Scientist: A glutamate lies beside a patch of leucines and a phenylalanine on this mostly helical site. The target is a Sel1 repeat family protein from Alphaproteobacteria, possibly just one domain of it, and the binder is a nanobody.

Target sequence: MGERIDTFVNDCQTKAEKGVAESQYDRGLLYSIGKGVPRDYVAAHKWFNLAAMCGMPEARDLRAELAGQMTKEDVAEAVRQARAWLATDLVCPVESGPSPELGLAHF

Starting nanobody: EVQLVESGGGLVQPGGSLRLSCVGSGRVSRKRSMGWYRQAPGQEPEFLARITPLENIKYADSVKGRFTISRDLAKSTVYLQMDYLKPEDTAVYYCNAIRFRDGAQAWGQGTQVTVSS

Predicted structure:
Amino acid sequence: MGERIDTFVNDCQTKAEKGVAESQYDRGLLYSIGKGVPRDYVAAHKWFNLAAMCGMPEARDLRAELAGQMTKEDVAEAVRQARAWLATDLVCPVESGPSPELGLAHF
Amino acid sequence: EVQLVESGGGLVQPGGSLRLSCVGSGRVSRKRSMGWYRQAPGQEPEFLARITPLENIKYADSVKGRFTISRDLAKSTVYLQMDYLKPEDTAVYYCNAIRFRDGAQAWGQGTQVTVSS
């Protein structure tokens, strides 16, 4: 009974790439449990990190829980991927909280 | 704040099954641990099951193997499937949501389950 999971996953991925913090949080959930995507703790940690930066502090608790199940190398990779994502021209939506300092170069 | 609404209770014969639903506001089932409790008259509330946002699940020994907690992420709904019901399962069943950082709890209004011939 996973009806509509594919629609949820697709919508979530689209909005997360646009910087919508709640969708970044949901994307982290999908990767952590492997629903609609293969389970990937590195991706989950990355997206929880980004969600926390864009105004969803609940993501910090889940990021910490995941990190306890990951190697230090995998956590470092997840952090690197989050930083690489922020180095793009994308910024967090204003209504979600303060913008990250990275990503303000191209208004 | 957080609003939780249970449904699916009713009258059922011993050995029967029911599925309870809990719908929460604000996508709460994605953000908080969600639990089921029950309370019979004159008794303390009894923990039954809990599911975390990462889908770590715990059951009380008294219902292990008969009750199943699950979640529909798209509908933001948590379920309690109750099988092989017994008269001692008669109670008001409550859904709750627990905030991770400080343990603050929100509760639904409850739904009555009666197991009787």

Numbering runs sequentially along each chain, without an antibody scheme. How do the two meet?

Colleague: All structures and effects of edits here are computed predictions, not measurements. That glutamate is the target's Glu65, and the nanobody's CDR2 loop covers it and the neighbouring patch. CDR1 lies near target Tyr25 and Asp26, while CDR3 reaches Asp61. Each variant is compared with the baseline, the best design so far.

Scientist: Is the interaction with the target likely to be reinforced by editing the binder's Glu55 to Arg, in CDR2?

Colleague: No, it is predicted to be undermined. Glu55 rests against target Ile33 and forms a salt bridge with Lys35. The variant has no reliable placement, plausibly because arginine turns that attraction into repulsion.

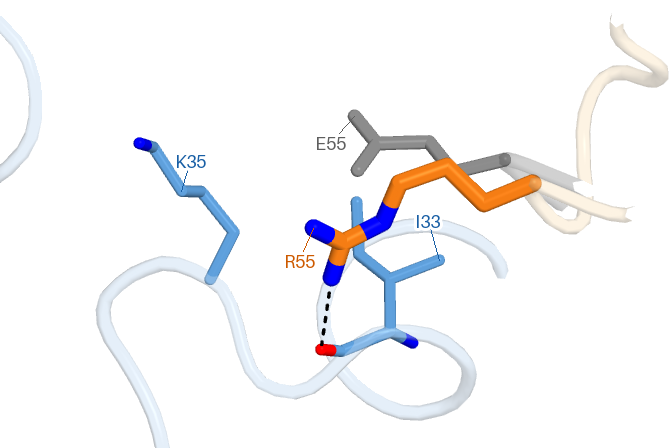
Glu55 to Arg near target Ile33 and Lys35, with the old side chain gray, the new one orange and target residues blue. The close-ups each come from a single predicted structure, whose polar contacts are dashed; the description keeps to bonds found in a majority of the models.

Scientist: Rate Lys31 to Phe, in CDR1, as positive, negative or null for predicted affinity.

Colleague: Positive, most likely, so it enters the baseline. Lys31 lies against target Tyr25 and Met56, yet Phe31 makes no lasting contact. Instead, binder Ser29 takes over Arg30's backbone hydrogen bond to Tyr25, Arg30 leaves target Phe8 and Leu29 for Met56, and framework Leu73 reaches Phe8. The benefit may come from the loop resettling.

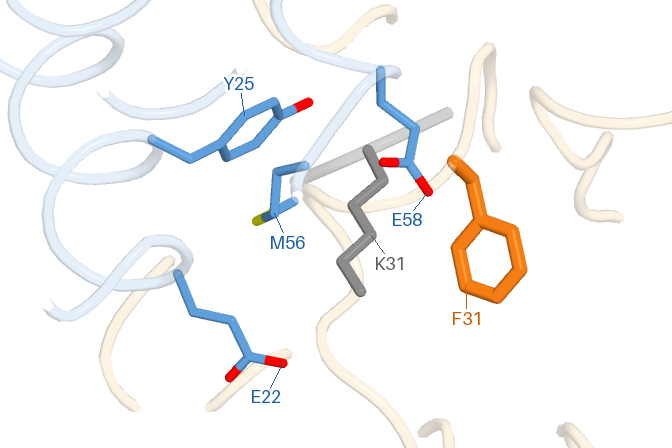
Lys31 to Phe, with target Glu22, Tyr25, Met56 and Glu58.

Scientist: Does Arg32 to Gln, also in CDR1, weaken or strengthen the association?

Colleague: It greatly weakens the predicted association, leaving no dependable pose. Arg32 has no consistent target contact in this baseline, so contacts don't explain it. Its positive charge may suit this acidic surface.

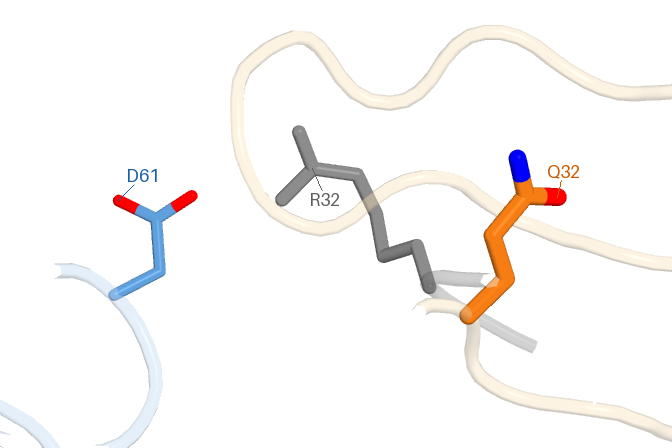
Arg32 to Gln, with target Asp61.

Scientist: Claim: the Arg32 to Asn variant and the baseline bind about equally. True or false?

Colleague: False; the variant is predicted to bind far worse, again without a trustworthy pose. Neutral amides of either length fall short, suggesting that arginine's charge or reach matters.

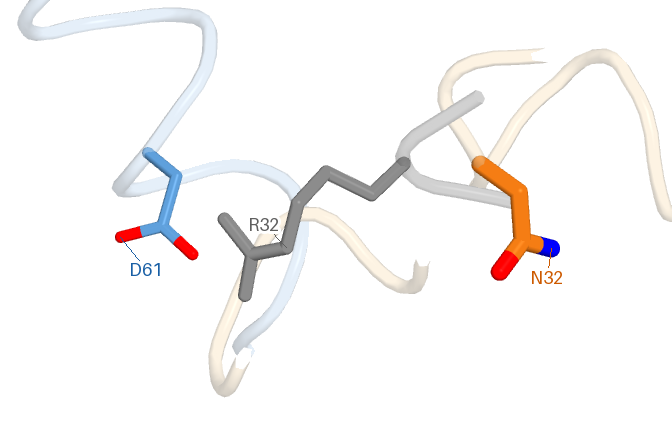
Arg32 to Asn, with target Asp61.

Scientist: Is Leu54 to Ala, in CDR2, likely to reinforce the interaction?

Colleague: No, it is expected to undermine it severely. Leu54 nestles among target Phe48, Leu62, Glu65 and Leu66, and the variant cannot be placed with confidence. Alanine's methyl group probably leaves this largely hydrophobic pocket unfilled.

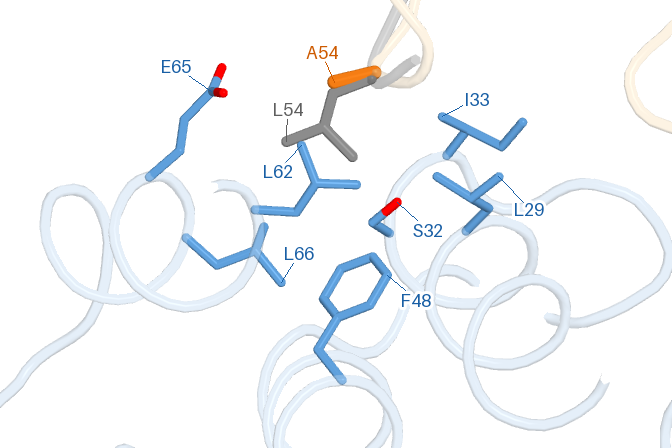
Leu54 to Ala, laid onto the earlier design's pose, with target residues including Phe48, Leu62, Glu65 and Leu66.

Scientist: How would you rate Leu54 to Ile for affinity?

Colleague: Positive in the prediction, and it is carried forward. Ile54 keeps leucine's partners and adds target Ser32. Binder Arg32 now forms a salt bridge with Glu65, and Thr52 and Asn56 press against that glutamate, though framework Leu73 and Ala74 lose touch with target Phe8 and Arg4. Binder Lys75 also moves clear of the like-charged Arg4. The same bulk, branched differently, seems to seat the loop better.

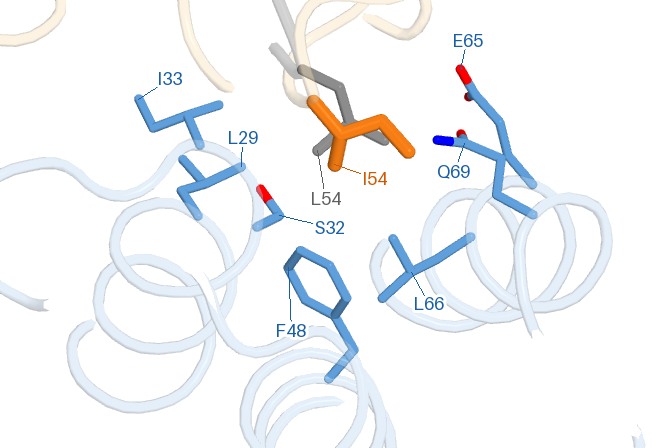
Leu54 to Ile, with target residues including Ser32, Phe48, Glu65 and Leu66.

Scientist: Does Arg30 to Ile, in CDR1, strengthen or weaken the association?

Colleague: It weakens it sharply, by prediction. Arg30 lies along target Tyr25 and Met56 and pairs with Asp26. Isoleucine only grazes Tyr25 and Met56 and cannot form a salt bridge. Binder Arg32's bridge to Glu65 also goes, so the effect appears to spread.

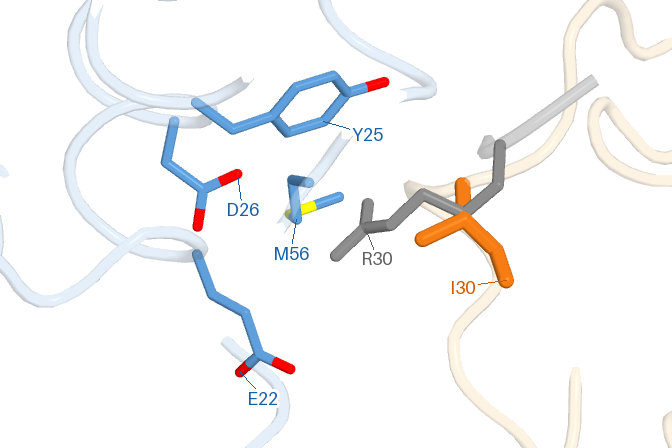
Arg30 to Ile, with target Glu22, Tyr25, Asp26 and Met56.

Scientist: True or false: the Ile54 to Val variant binds about as well as the baseline.

Colleague: False; its predicted binding is worse. Valine meets the same target residues, Ser32, Phe48, Leu62, Glu65 and Leu66, but with one carbon less it presumably fits more loosely.

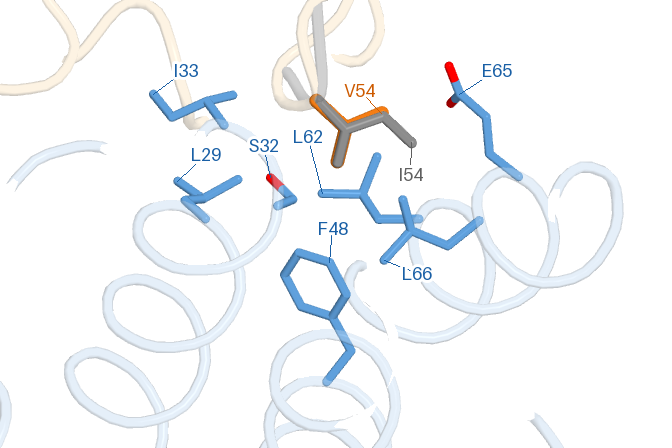
Ile54 to Val, with target residues including Ser32, Phe48, Leu62 and Leu66.

Scientist: Would Phe100 to Val, in CDR3, reinforce the interaction?

Colleague: No, the computed interaction is much weaker. The ring spreads across target Glu58, Asp61 and Leu62, whereas valine just brushes the two acids, and binder Arg32 loses Glu65. Even acidic side chains have carbon stems to pack against, and valine seems too small to cover them.

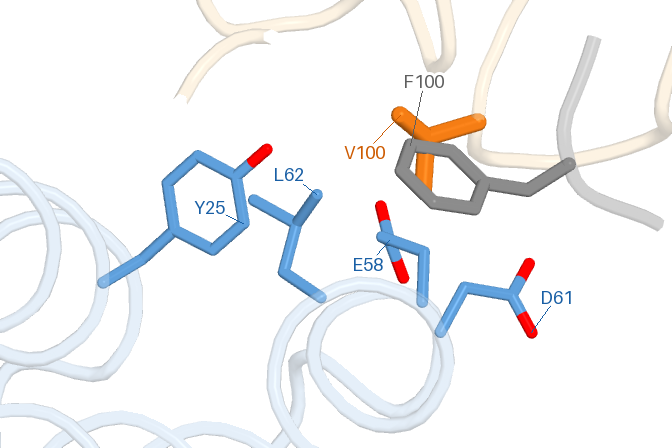
Phe100 to Val, with target Tyr25, Glu58, Asp61 and Leu62.

Scientist: Rate Arg27 to Lys, in CDR1: positive, negative or null?

Colleague: Null for predicted affinity, most likely, so Arg27 stays. It holds no steady contact in this baseline. Lysine gains a salt bridge with target Asp26 while binder Arg30 slips off Met56, and those changes may offset each other.

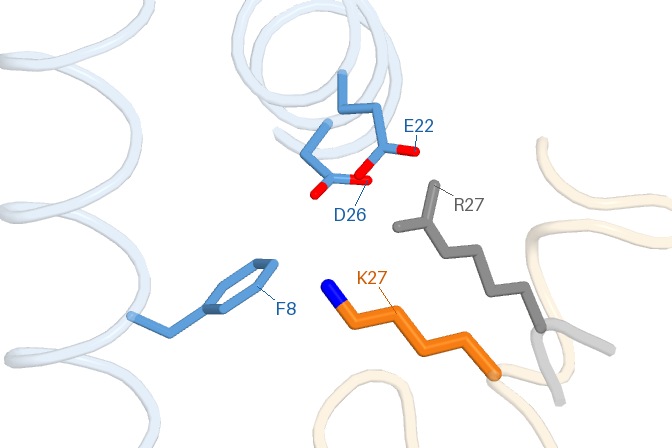
Arg27 to Lys, with target Phe8, Glu22 and Asp26.

Scientist: Does Pro53 to Ala, in CDR2, weaken or strengthen the association?

Colleague: The modelled association weakens greatly. Either residue touches target Leu62, but with alanine binder Arg32's salt bridge to Glu65 disappears. Proline restricts the backbone, so it may hold the loop in a shape that supports the surrounding contacts.

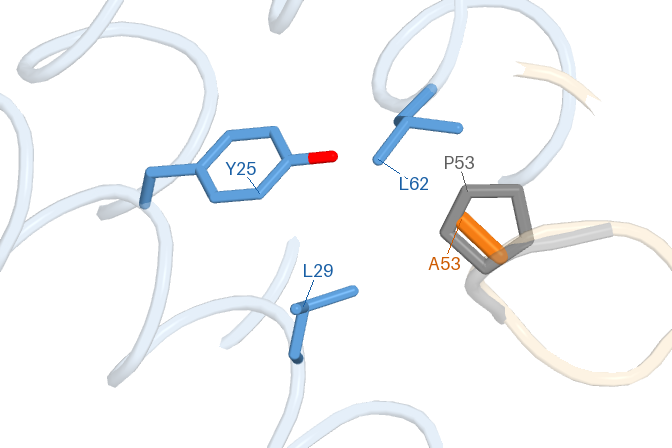
Pro53 to Ala, with target Tyr25, Leu29 and Leu62.

Scientist: Claim: the Arg30 to Asn variant and the baseline bind about equally.

Colleague: False; the variant is expected to bind far worse. Asparagine retains none of arginine's hold on target Tyr25, Met56 and Asp26, and binder Arg32 again lets go of Glu65. Taken with the isoleucine variant, this suggests the position needs length and positive charge.

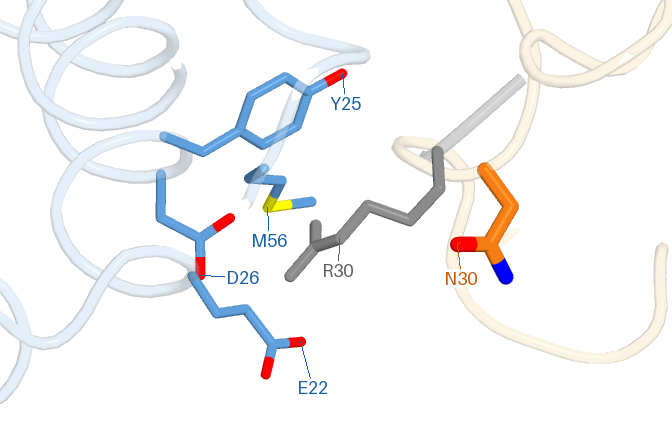
Arg30 to Asn, with target Glu22, Tyr25, Asp26 and Met56.

Scientist: Is the interaction likely to be reinforced by Ser29 to Tyr, in CDR1?

Colleague: No, the prediction leaves it about as is, and Ser29 remains. Both residues hydrogen-bond to target Tyr25 through the backbone. The ring adds packing against Tyr25 and Leu29, but extra contact brings no evident gain here.

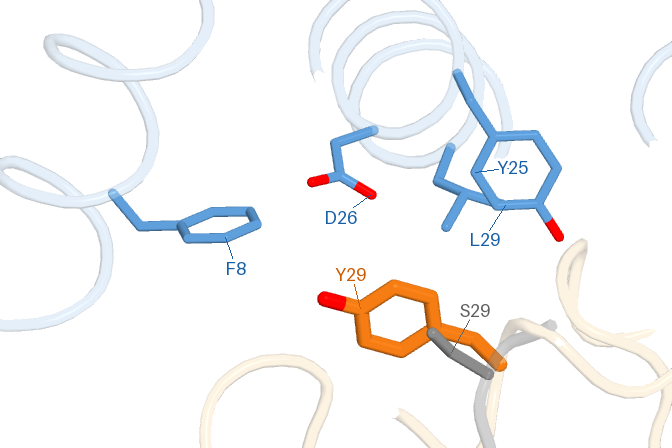
Ser29 to Tyr, with target Phe8, Tyr25, Asp26 and Leu29.

Scientist: What is your rating for Ile98 to Glu, in CDR3?

Colleague: Positive for predicted affinity, and it joins the baseline. Neither residue is in steady touch with the target, so contacts offer no explanation. An influence on the nanobody's own loops is possible, but that is a guess.

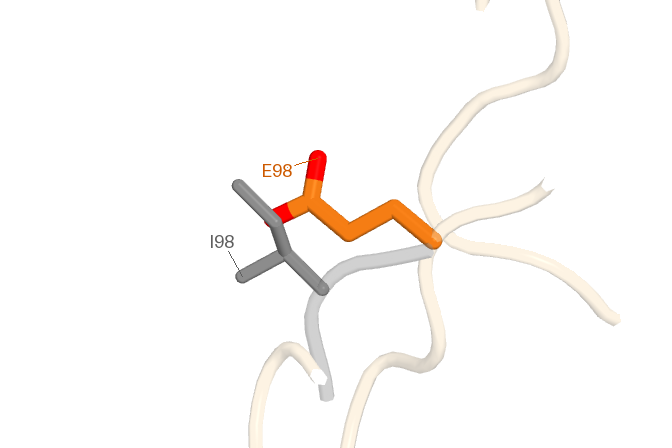
Ile98 to Glu, with no target residue close enough to be drawn.

Scientist: Does Ile54 to Phe strengthen or weaken the association?

Colleague: It is predicted to weaken it greatly. The ring still meets most of the pocket, but trades target Leu66 for Leu29. Binder Arg30 abandons Tyr25 and Asp26 for Glu58, and Arg32 loses Glu65, although Glu55 gains a bridge to Lys35. The ring is probably too bulky to fit without disturbing its neighbours.

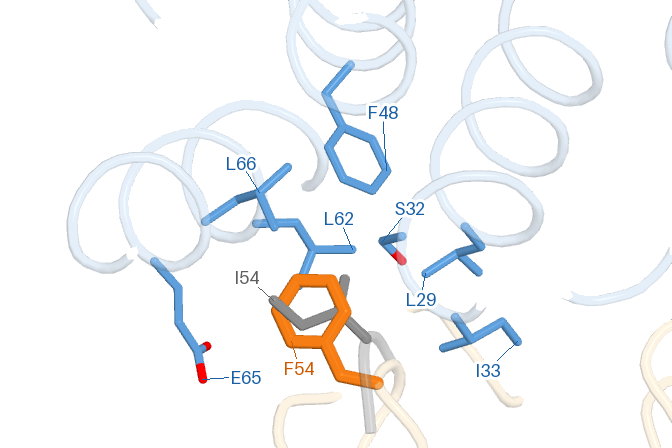
Ile54 to Phe, with target residues including Leu29, Phe48, Leu62 and Leu66.

Scientist: True or false: with Asn56 to Asp, in CDR2, binding stays about equal to the baseline's.

Colleague: False; predicted binding is far worse. Asn56 hydrogen-bonds to target Glu65 and Gln69. Aspartate has nearly the same shape but puts a negative charge beside Glu65, which likely repels it. Binder Arg32 switches its salt bridge from Glu65 to Asp61.

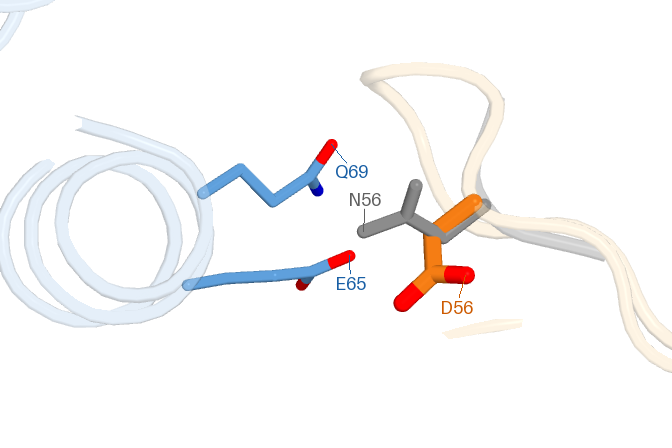
Asn56 to Asp, with target Glu65 and Gln69.

Scientist: Is Asn56 to Ala likely to reinforce the interaction?

Colleague: No, it likely undermines it badly in the prediction. Alanine loses the hydrogen bonds and scarcely reaches target Glu65. With no repulsion involved, this suggests the bonds themselves matter.

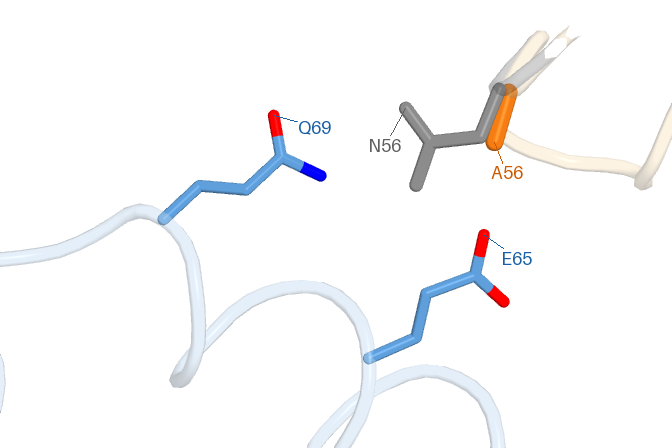
Asn56 to Ala, with target Glu65 and Gln69.

Scientist: Rate Asn56 to Gln for affinity.

Colleague: Negative, as modelled. Glutamine leans on target Glu65 and Gln69 without hydrogen-bonding to them. It keeps the amide, but the extra carbon seems to carry that group out of position.

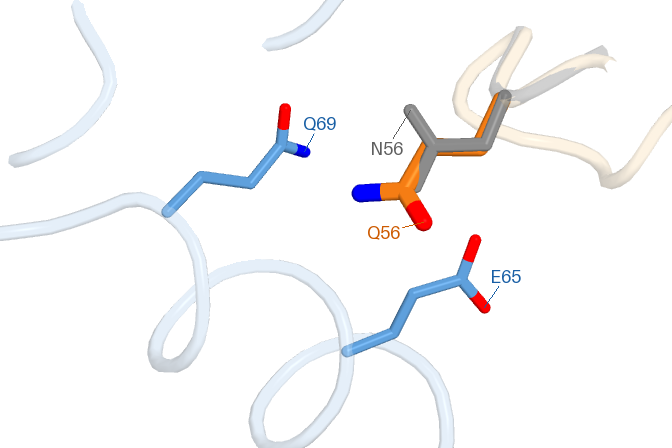
Asn56 to Gln, with target Glu65 and Gln69.

Scientist: Does Phe100 to Val weaken or strengthen the association now that the baseline has Glu98?

Colleague: It again weakens the predicted association greatly. Of the ring's target partners, Glu58, Asp61 and Leu62, valine keeps only Asp61, and the pose shifts. Binder Arg27 loses Asp26, Ser29 cedes its backbone bond with Tyr25 to Arg30, and Arg30 stops packing on that tyrosine. Phe31 settles against Tyr25 and Met56, apparently without compensating.

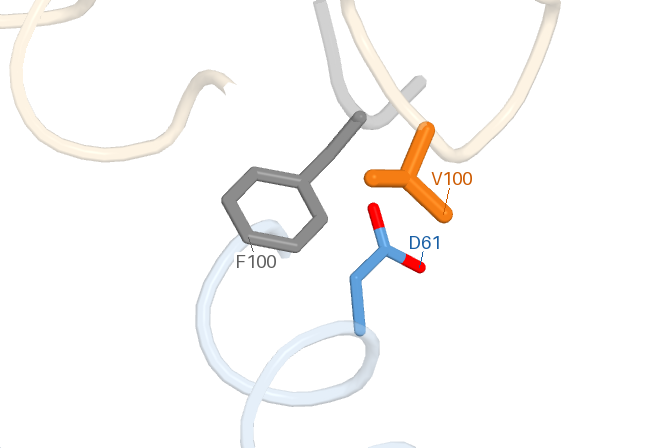
Phe100 to Val near target Asp61, with the old binder laid onto the new pose.

Scientist: Which design comes out best overall?

Colleague: The one carrying Lys31 to Phe, Leu54 to Ile and Ile98 to Glu. It is predicted to bind far better than the starting nanobody, with a confidently modelled interface.

Final sequence: EVQLVESGGGLVQPGGSLRLSCVGSGRVSRFRSMGWYRQAPGQEPEFLARITPIENIKYADSVKGRFTISRDLAKSTVYLQMDYLKPEDTAVYYCNAERFRDGAQAWGQGTQVTVSS

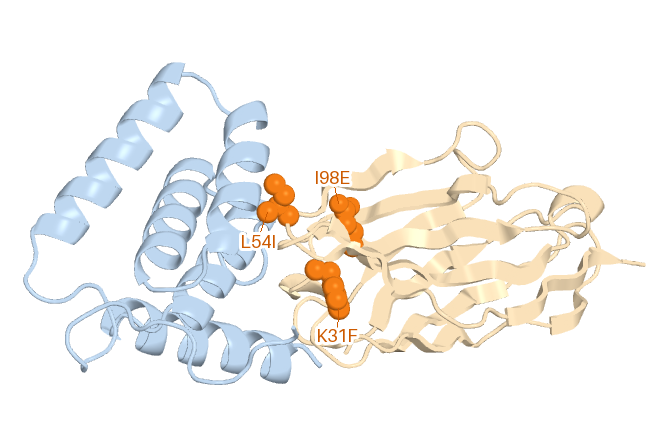
The whole final complex, with the target pale blue, the binder pale orange and side chains that differ from the start as orange spheres.

Scientist: What does this target want from a binder?

Colleague: The predictions favor a medium-sized aliphatic side chain at binder position 54, best of all isoleucine, in the pocket formed by target Phe48, Leu62 and Leu66, with Pro53 beside it. Target Glu65 is the polar hub, engaged by binder Arg32, Thr52 and Asn56. They also favor Arg30 reaching across target Tyr25 to Asp26, and the broad ring of Phe100 over Glu58, Asp61 and Leu62. Binder Phe31 and Glu98 appear to help indirectly, while positions 27 and 29 tolerate the substitutions tried.

They disfavor underfilling or crowding the pocket, replacing Arg30 or Arg32 with shorter neutral residues, shrinking Phe100, and giving up Asn56's hydrogen bonds. They also argue against like charges at close range, whether an acid at binder position 56 beside target Glu65 or an arginine at 55 near target Lys35.